The starting design was a 64-residue minibinder against a HicB family antitoxin from Lentilactobacillus. Its two helices lay across a largely hydrophobic surface, and a C-terminal strand paired with a strand of the target.

Target sequence: MMHHLLTISLINESGYIMGDTEKRFLLRLSQQLYEKLAAEATEKNKSVNAYIVSLLEDAEGDTNFEHRQFIGRAIAGKNIYVESGLVMVSGIYYRYLIDDNSHVDKRARYTVIEANGNILTLRKIKE

Starting binder: SSEEEYDRELRQANRFFRLLRKLAKKASPEDRKAFEELMERMRETIREYFKKRGKFSFEFEIFN

Predicted structure:
């Protein structure tokens, strides 16, 4: 059995103004990983494709659980991307607000004091 | 509104990051590096896209 590929394509719908129209991310699934996923899918009476789609669709529940774990966590200021309007927490991007609207200091740390939807409210930890 | 579009697009991107994180947990330690590198390339692309205030969508495909 040959390799199995997972393709994720990001389509830039503004592309003629900004350049690239498509960016592809390819991942070859090892046979070992594919067989593990196939066994899990069979247990749930699903094809491998349907099983992977179900994992993708299950993201909303994970978000709620993760948000509860974030409150009180310290976030390094270097993970706040001001020009993009994003903060990275555990490899996932969120929008953010600074509670007092002060400028981001990349050398500081911030506490997550609130999480609503994809927006985290951050409070600077004084040093 | 542009705020709702950003939020929707970010939610969609995060679903893919969560999928890849789940698959990485099922992978062998040696395979996890490939997942981490892929996720980092996706993160860099997403940061640039939001910086440029562009509009994007994802397409998803599995080959067997």
């Amino acid at each position: 059995m040959m390799h199995h590929l997972l393709t994720i394509s990001l389509i830039n719908e503004s592309g003629y103004i900004m350049g690239d129209t498509e960016k592809r991310f390819l991942l070859r699934l090892s046979q070992q990983l594919y067989e593990k996923l196939a066994a899990e899918a069979t247990e749930k009476n699903k094809s491998v494709n349907a099983y992977i789609v179900s994992l993708l669709e299950d993201a909303e529940g994970d978000t709620n659980f993760e948000h509860r774990q974030f409150i009180g966590r310290a976030i390094a200021g270097k993970n706040i991307y001001v020009e993009s309007g994003l903060v990275m927490v555990s490899g996932i991007y969120y929008r953010y607000l600074i509670d007092d609207n002060s400028h981001v200091d990349k050398r500081a740390r911030y506490t997550v004091i609130e999480a609503n939807g994809n927006i985290l409210t951050l409070r600077k930890i004084k040093e | 509104s542009s705020e709702e579009e950003y939020d929707r697009e970010l939610r969609q991107a995060n679903r893919f990051f969560r999928l890849l994180r789940k698959l990485a947990k099922k992978a062998s330690p040696e395979d996890r590096k490939a997942f981490e590198e892929l996720m980092e390339r996706m993160r860099e692309t997403i940061r640039e896209y939001f910086k440029k205030r562009g509009k994007f969508s994802f397409e998803f495909e599995i080959f067997n």

Binder helix 1 touched the target around L55, L56 and I92, helix 2 reached F25, L27 and Y93, and the strand ran along target T7 to I11. All structures here, and all gains, losses and ties, are computational estimates rather than measurements.

## Round 1: R43P and R47E

With R43P and R47E, predicted binding went down. Both arginines had packed against target Y93, with R43 hydrogen bonding to the G91 backbone and R47 to Y93 itself. Their replacements touched target Y81 but lost those bonds, and E47 sat near the like-charged target E83. Repulsion or a proline straining helix 2 could each have contributed.

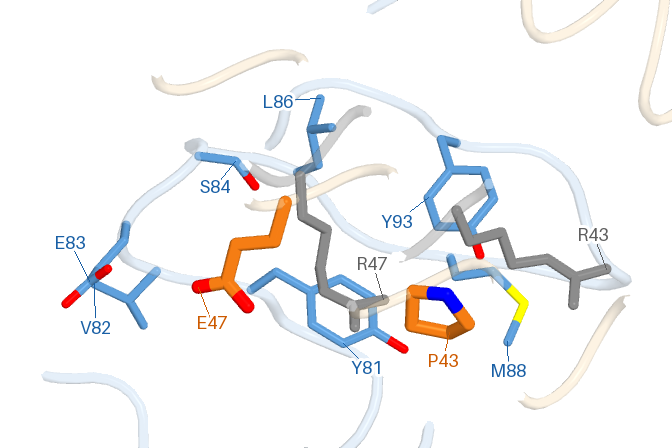
R43P and R47E near target Y81, E83, S84 and Y93, with old side chains gray, new ones orange and target residues blue. Throughout, dashed lines are the polar contacts of just the one model drawn; the discussion ignores those that don't recur across predictions.

## Round 2: F16R and R43I

F16R with R43I was predicted to be highly detrimental relative to the parent, the best design so far. Binder F16 had rested against target I8 and L56, and R43 against G91 and Y93. The variant could not be placed reliably, so its contacts are unknown, though a charge would plausibly be costly in that greasy site.

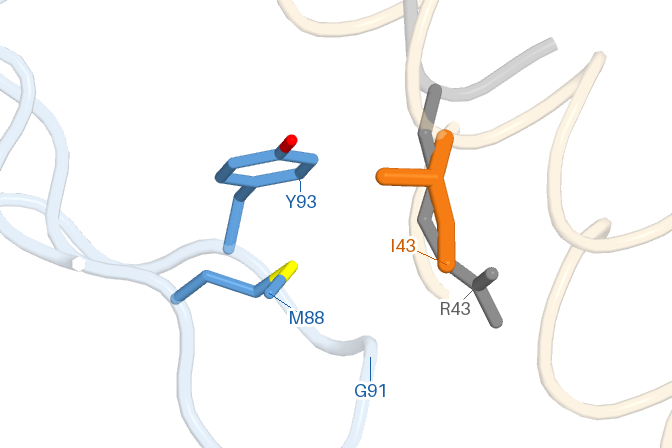
R43I with target M88, G91 and Y93.

## Round 3: F35W

For F35W, the computed verdict was strongly unfavorable. Binder F35 had nestled against target L27 and L33, whereas the tryptophan variant gave no trustworthy binding arrangement. The larger ring may not have fitted.

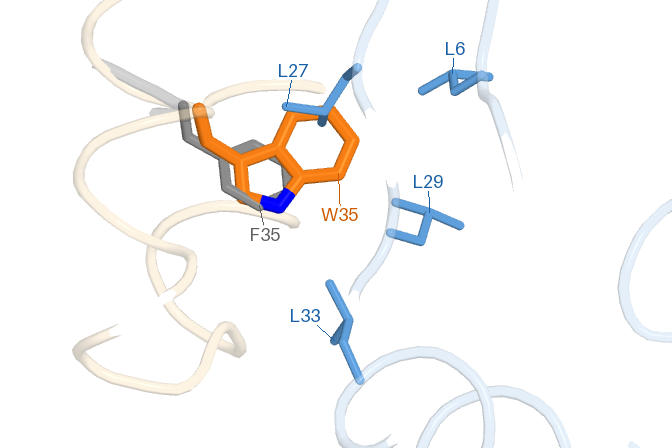
F35W, overlaid on the parent's pose, with target L6, L27, L29 and L33.

## Round 4: M42L

Relative to the parent, M42L was predicted to bind worse. Binder M42 had spanned target I8 and F25, but leucine touched only F25, and binder K55 lost a hydrogen bond to target S14. Both side chains are hydrophobic, so methionine's reach and flexibility probably mattered.

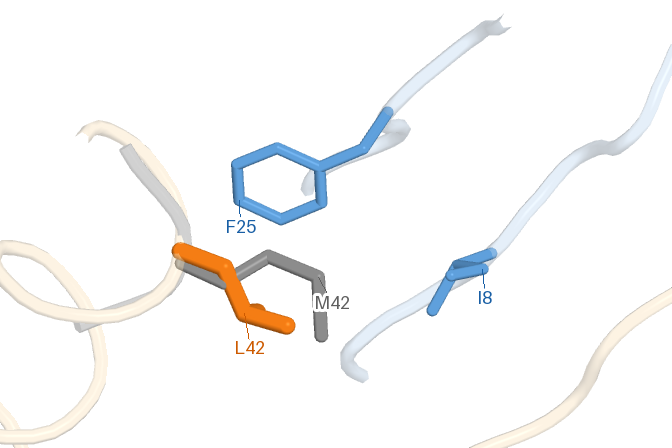
M42L beside target I8 and F25.

## Round 5: F50Y

For the F50Y variant, expected binding was on par with the parent's. Either ring lay against target S84 and L86, suggesting that the hydroxyl added little. F50 was kept.

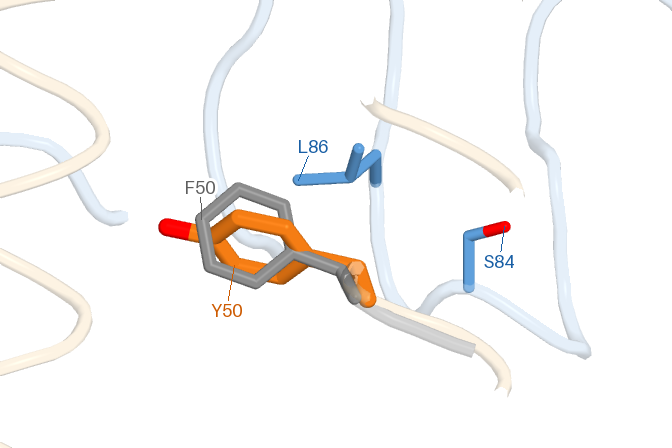
F50Y beside target S84 and L86.

## Round 6: M42E and Y49K

All told, the variant with M42E and Y49K was modelled as binding far more weakly. Binder M42 had touched target I8 and F25, and Y49 had touched target N12, but neither replacement held a steady contact. The pose shifted, with binder F16 leaving target I8 and L56 for F25. A carboxylate in a hydrophobic patch is a likely culprit, although the lysine's share cannot be separated.

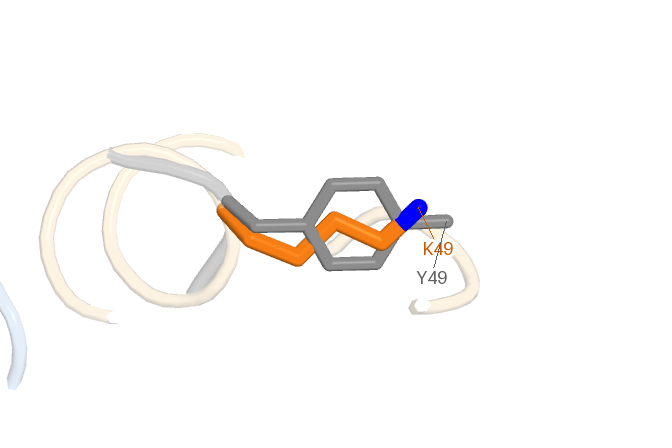
Y49K, with the parent overlaid on the new pose and no target residue near enough to draw.

## Round 7: D31T

With D31T, predicted binding fell sharply. Threonine kept the aspartate's hydrogen bond to target S30, so the local contact does not explain the drop. The binder did shift, separating its F16, L20 and R21 from target L56, I8 and I92, respectively.

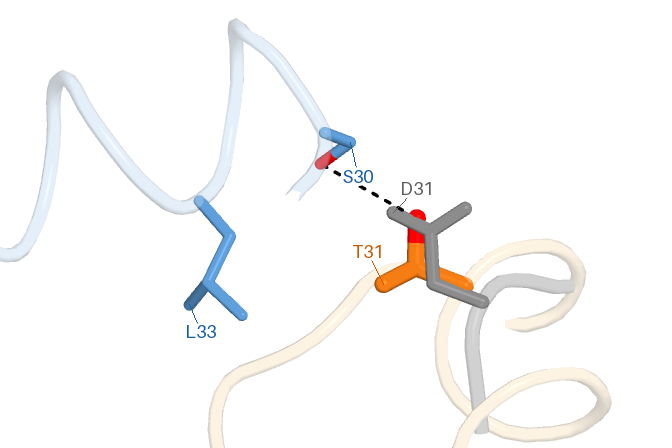
D31T with target S30 and L33.

## Round 8: F56H and F60Y

F56H with F60Y was predicted to be detrimental. On the binder strand, F56 had covered target L10, and F60 had met target L6 and I52. Neither new ring stayed in contact, and binder K55 lost its backbone pairing with target E13. This face of the strand seemed to need nonpolar side chains.

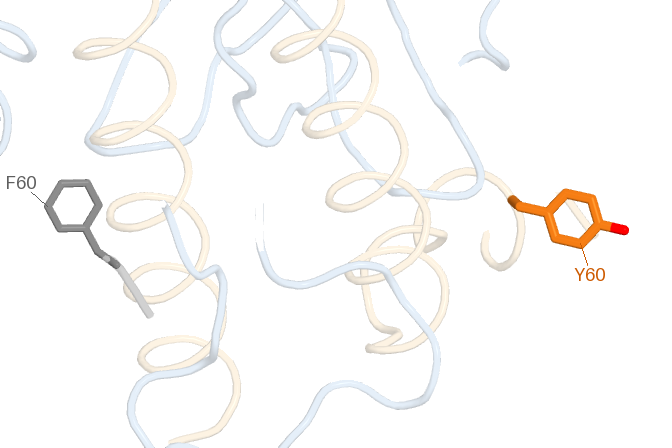
F60Y, with the parent overlaid on the new pose and no target residue within drawing range.

## Round 9: R15M and F63I

Looking at R15M with F63I, the computed verdict was neutral. Binder M15 traded the arginine's salt bridge with target E60 for packing against L56 and E60. Binder I63 kept the backbone bond to target L5 but lost the ring's packing there. Gains and losses may have cancelled, and neither change was kept.

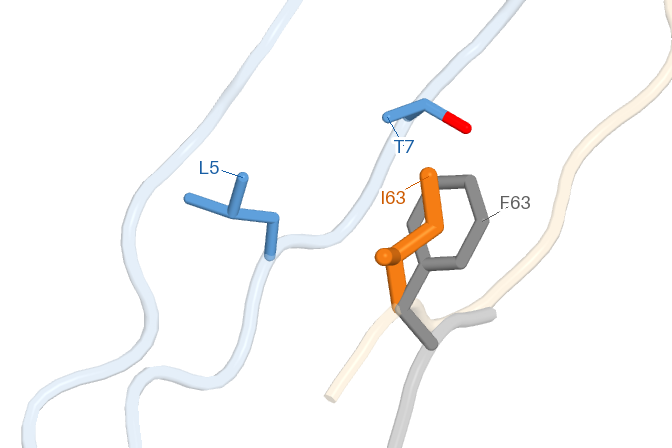
F63I beside target L5 and T7.

## Round 10: I62P

Relative to the parent, I62P was predicted to bind better, and it was carried forward. Proline touched target N49 and I52, just as isoleucine had. The difference appeared next door, where binder F63 gave up its backbone bond to target L5 and gained packing against H4, L29 and Y34. The change probably let the tail settle with that ring more fully buried.

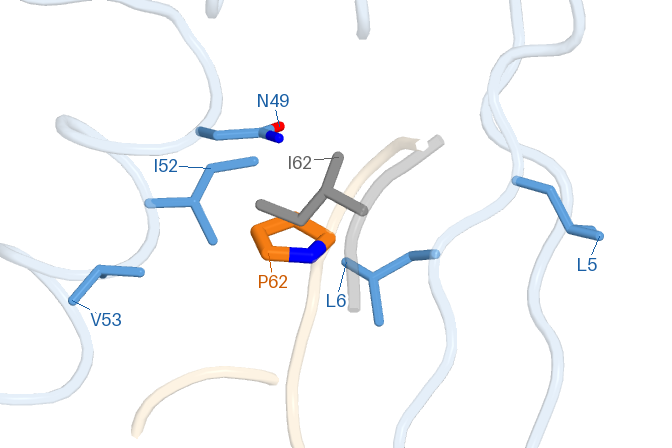
I62P among target L5, L6, N49, I52 and V53.

## Round 11: P62N

For P62N, expected binding matched the new parent's. Asparagine replaced proline's packing against target N49 and I52 with a backbone bond to target T7, which may have compensated. Proline was apparently not the only workable residue here, but it stayed.

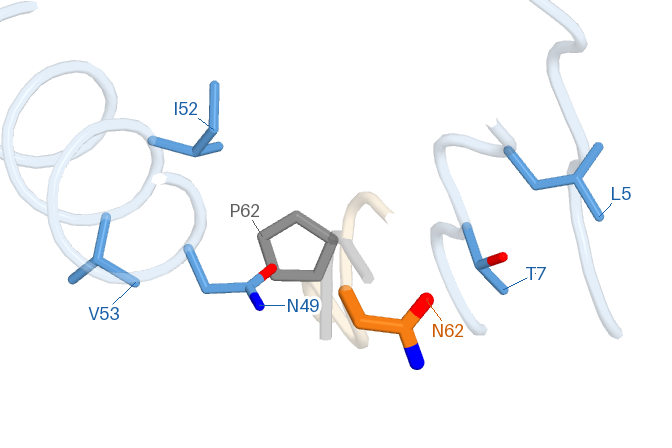
P62N among target L5, T7, N49, I52 and V53.

## Round 12: L19F and F58L

All told, the variant with L19F and F58L was modelled as binding more strongly, and it became the parent. Binder F19 met the same target residues as the leucine had, I52, L55 and L56, perhaps filling the space better. Binder L58 kept target L10 but lost the phenylalanine's contact with I8. Neither change was tested alone, so the credit belongs to the pair.

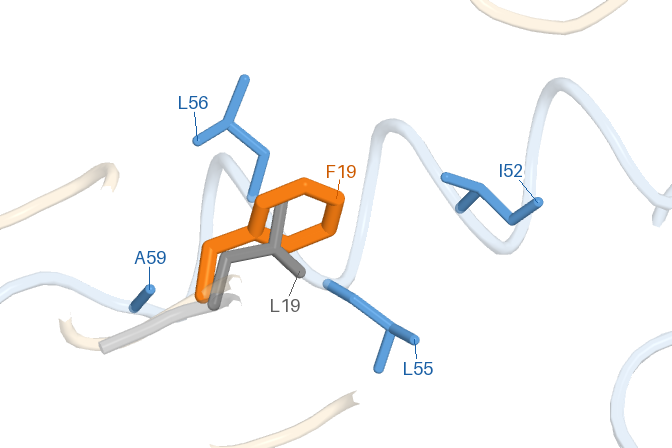
L19F against target I52, L55, L56 and A59.

## Round 13: R41E and F63H

With R41E and F63H, predicted binding dropped steeply. Binder residue 41 touched target F25 with either charge. Binder F63, however, had been surrounded by target residues including L6, L29, Y34, V48 and I52, while histidine only grazed L5 and L6. Emptying that pocket seems the likelier cause, though the charge reversal may have contributed.

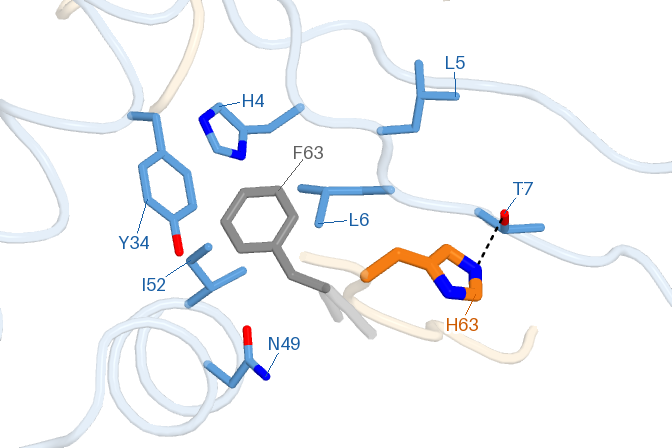
F63H with target H4, L5, L6, Y34 and I52.

## Round 14: R21Q

R21Q was predicted to be neutral relative to the parent. Glutamine made the same hydrogen bond to the target S90 backbone as arginine, suggesting that an uncharged donor was enough. R21 was retained.

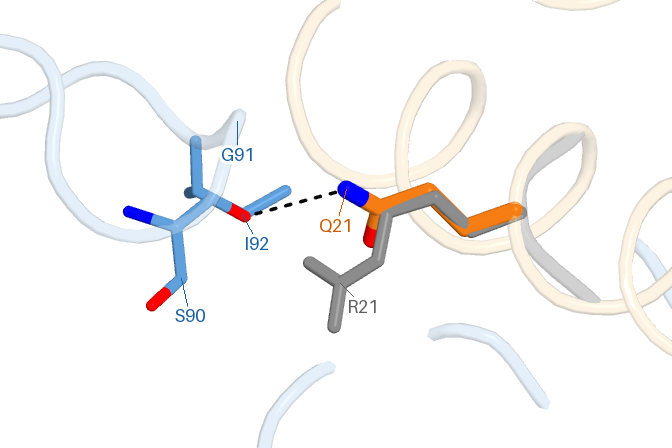
R21Q near target S90, G91 and I92.

## Round 15: P62I

For the reversion P62I, the computed verdict was unfavorable, so proline stayed. Isoleucine touched target N49 and I52 where proline had touched N49 and V53. Binder F63 regained its backbone bond to target L5 and lost packing against H4, L6 and L29. This mirrored round 10, supporting the idea that position 62 acted through its neighbor.

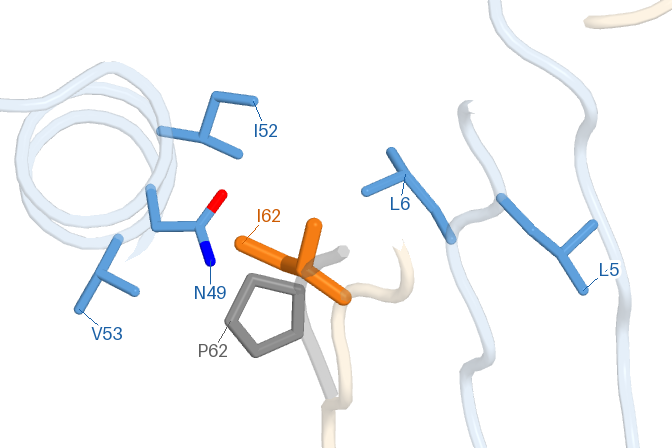
P62I among target L5, L6, N49, I52 and V53.

## Round 16: N14I and R15F

Relative to the parent, N14I with R15F was predicted to bind far worse. Both new side chains made contact, I14 with target I92, Y94 and N118, and F15 with target A59 and E60. Gone were N14's hydrogen bond to the target Y93 backbone and R15's salt bridge to target E60. Round 9 had lost that bridge at no net cost, which casts suspicion on the missing hydrogen bond or the bulk of F15.

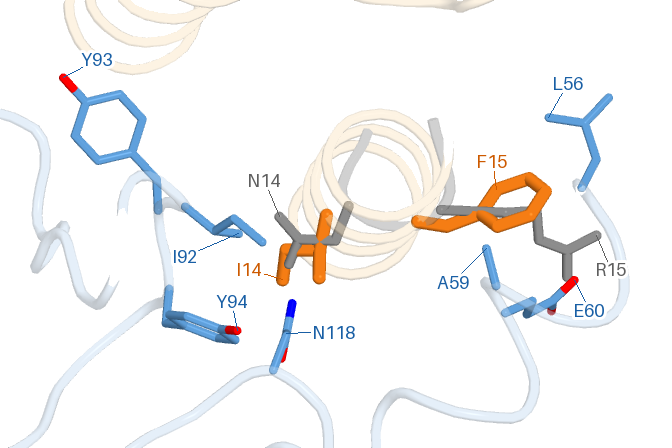
N14I and R15F with target A59, E60, I92, Y93, Y94 and N118.

## What the predictions favor

The best design carried L19F, F58L and I62P. It was predicted to bind far better than the start, with a confidently modelled interface.

Final binder: SSEEEYDRELRQANRFFRFLRKLAKKASPEDRKAFEELMERMRETIREYFKKRGKFSLEFEPFN

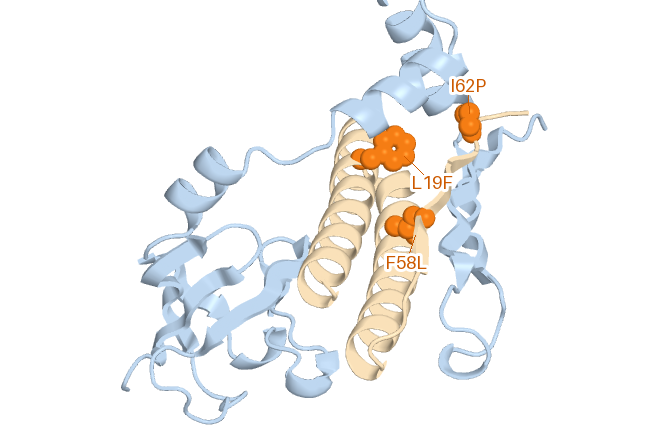
The final complex, with the target pale blue, the binder pale orange and the side chains from L19F, F58L and I62P as orange spheres.

The predictions favor a closely fitted hydrophobic core. On the binder helices, that means phenylalanines at 16 and 19 around target L56, a phenylalanine at 35 against target L27 and L33, and a long, flexible methionine at 42 spanning target I8 and F25. The binder strand should keep its backbone pairing and a nonpolar face at 56, 58 and 60. In the tail, they favor F63 seated in the target pocket around L29 and Y34, with proline or asparagine at 62 in preference to isoleucine.

Around that core, they favor keeping binder N14, R43 and R47 hydrogen bonded to target G91 and Y93, although these residues, like F16, F63 and those on the strand, were only changed in pairs. Tyrosine at binder position 50 and glutamine at 21 appear tolerated. The things to avoid are charged or more polar side chains at the binder's hydrophobic positions, tryptophan at 35, leucine at 42, threonine at 31, and probably a proline within helix 2 or an acid beside target E83.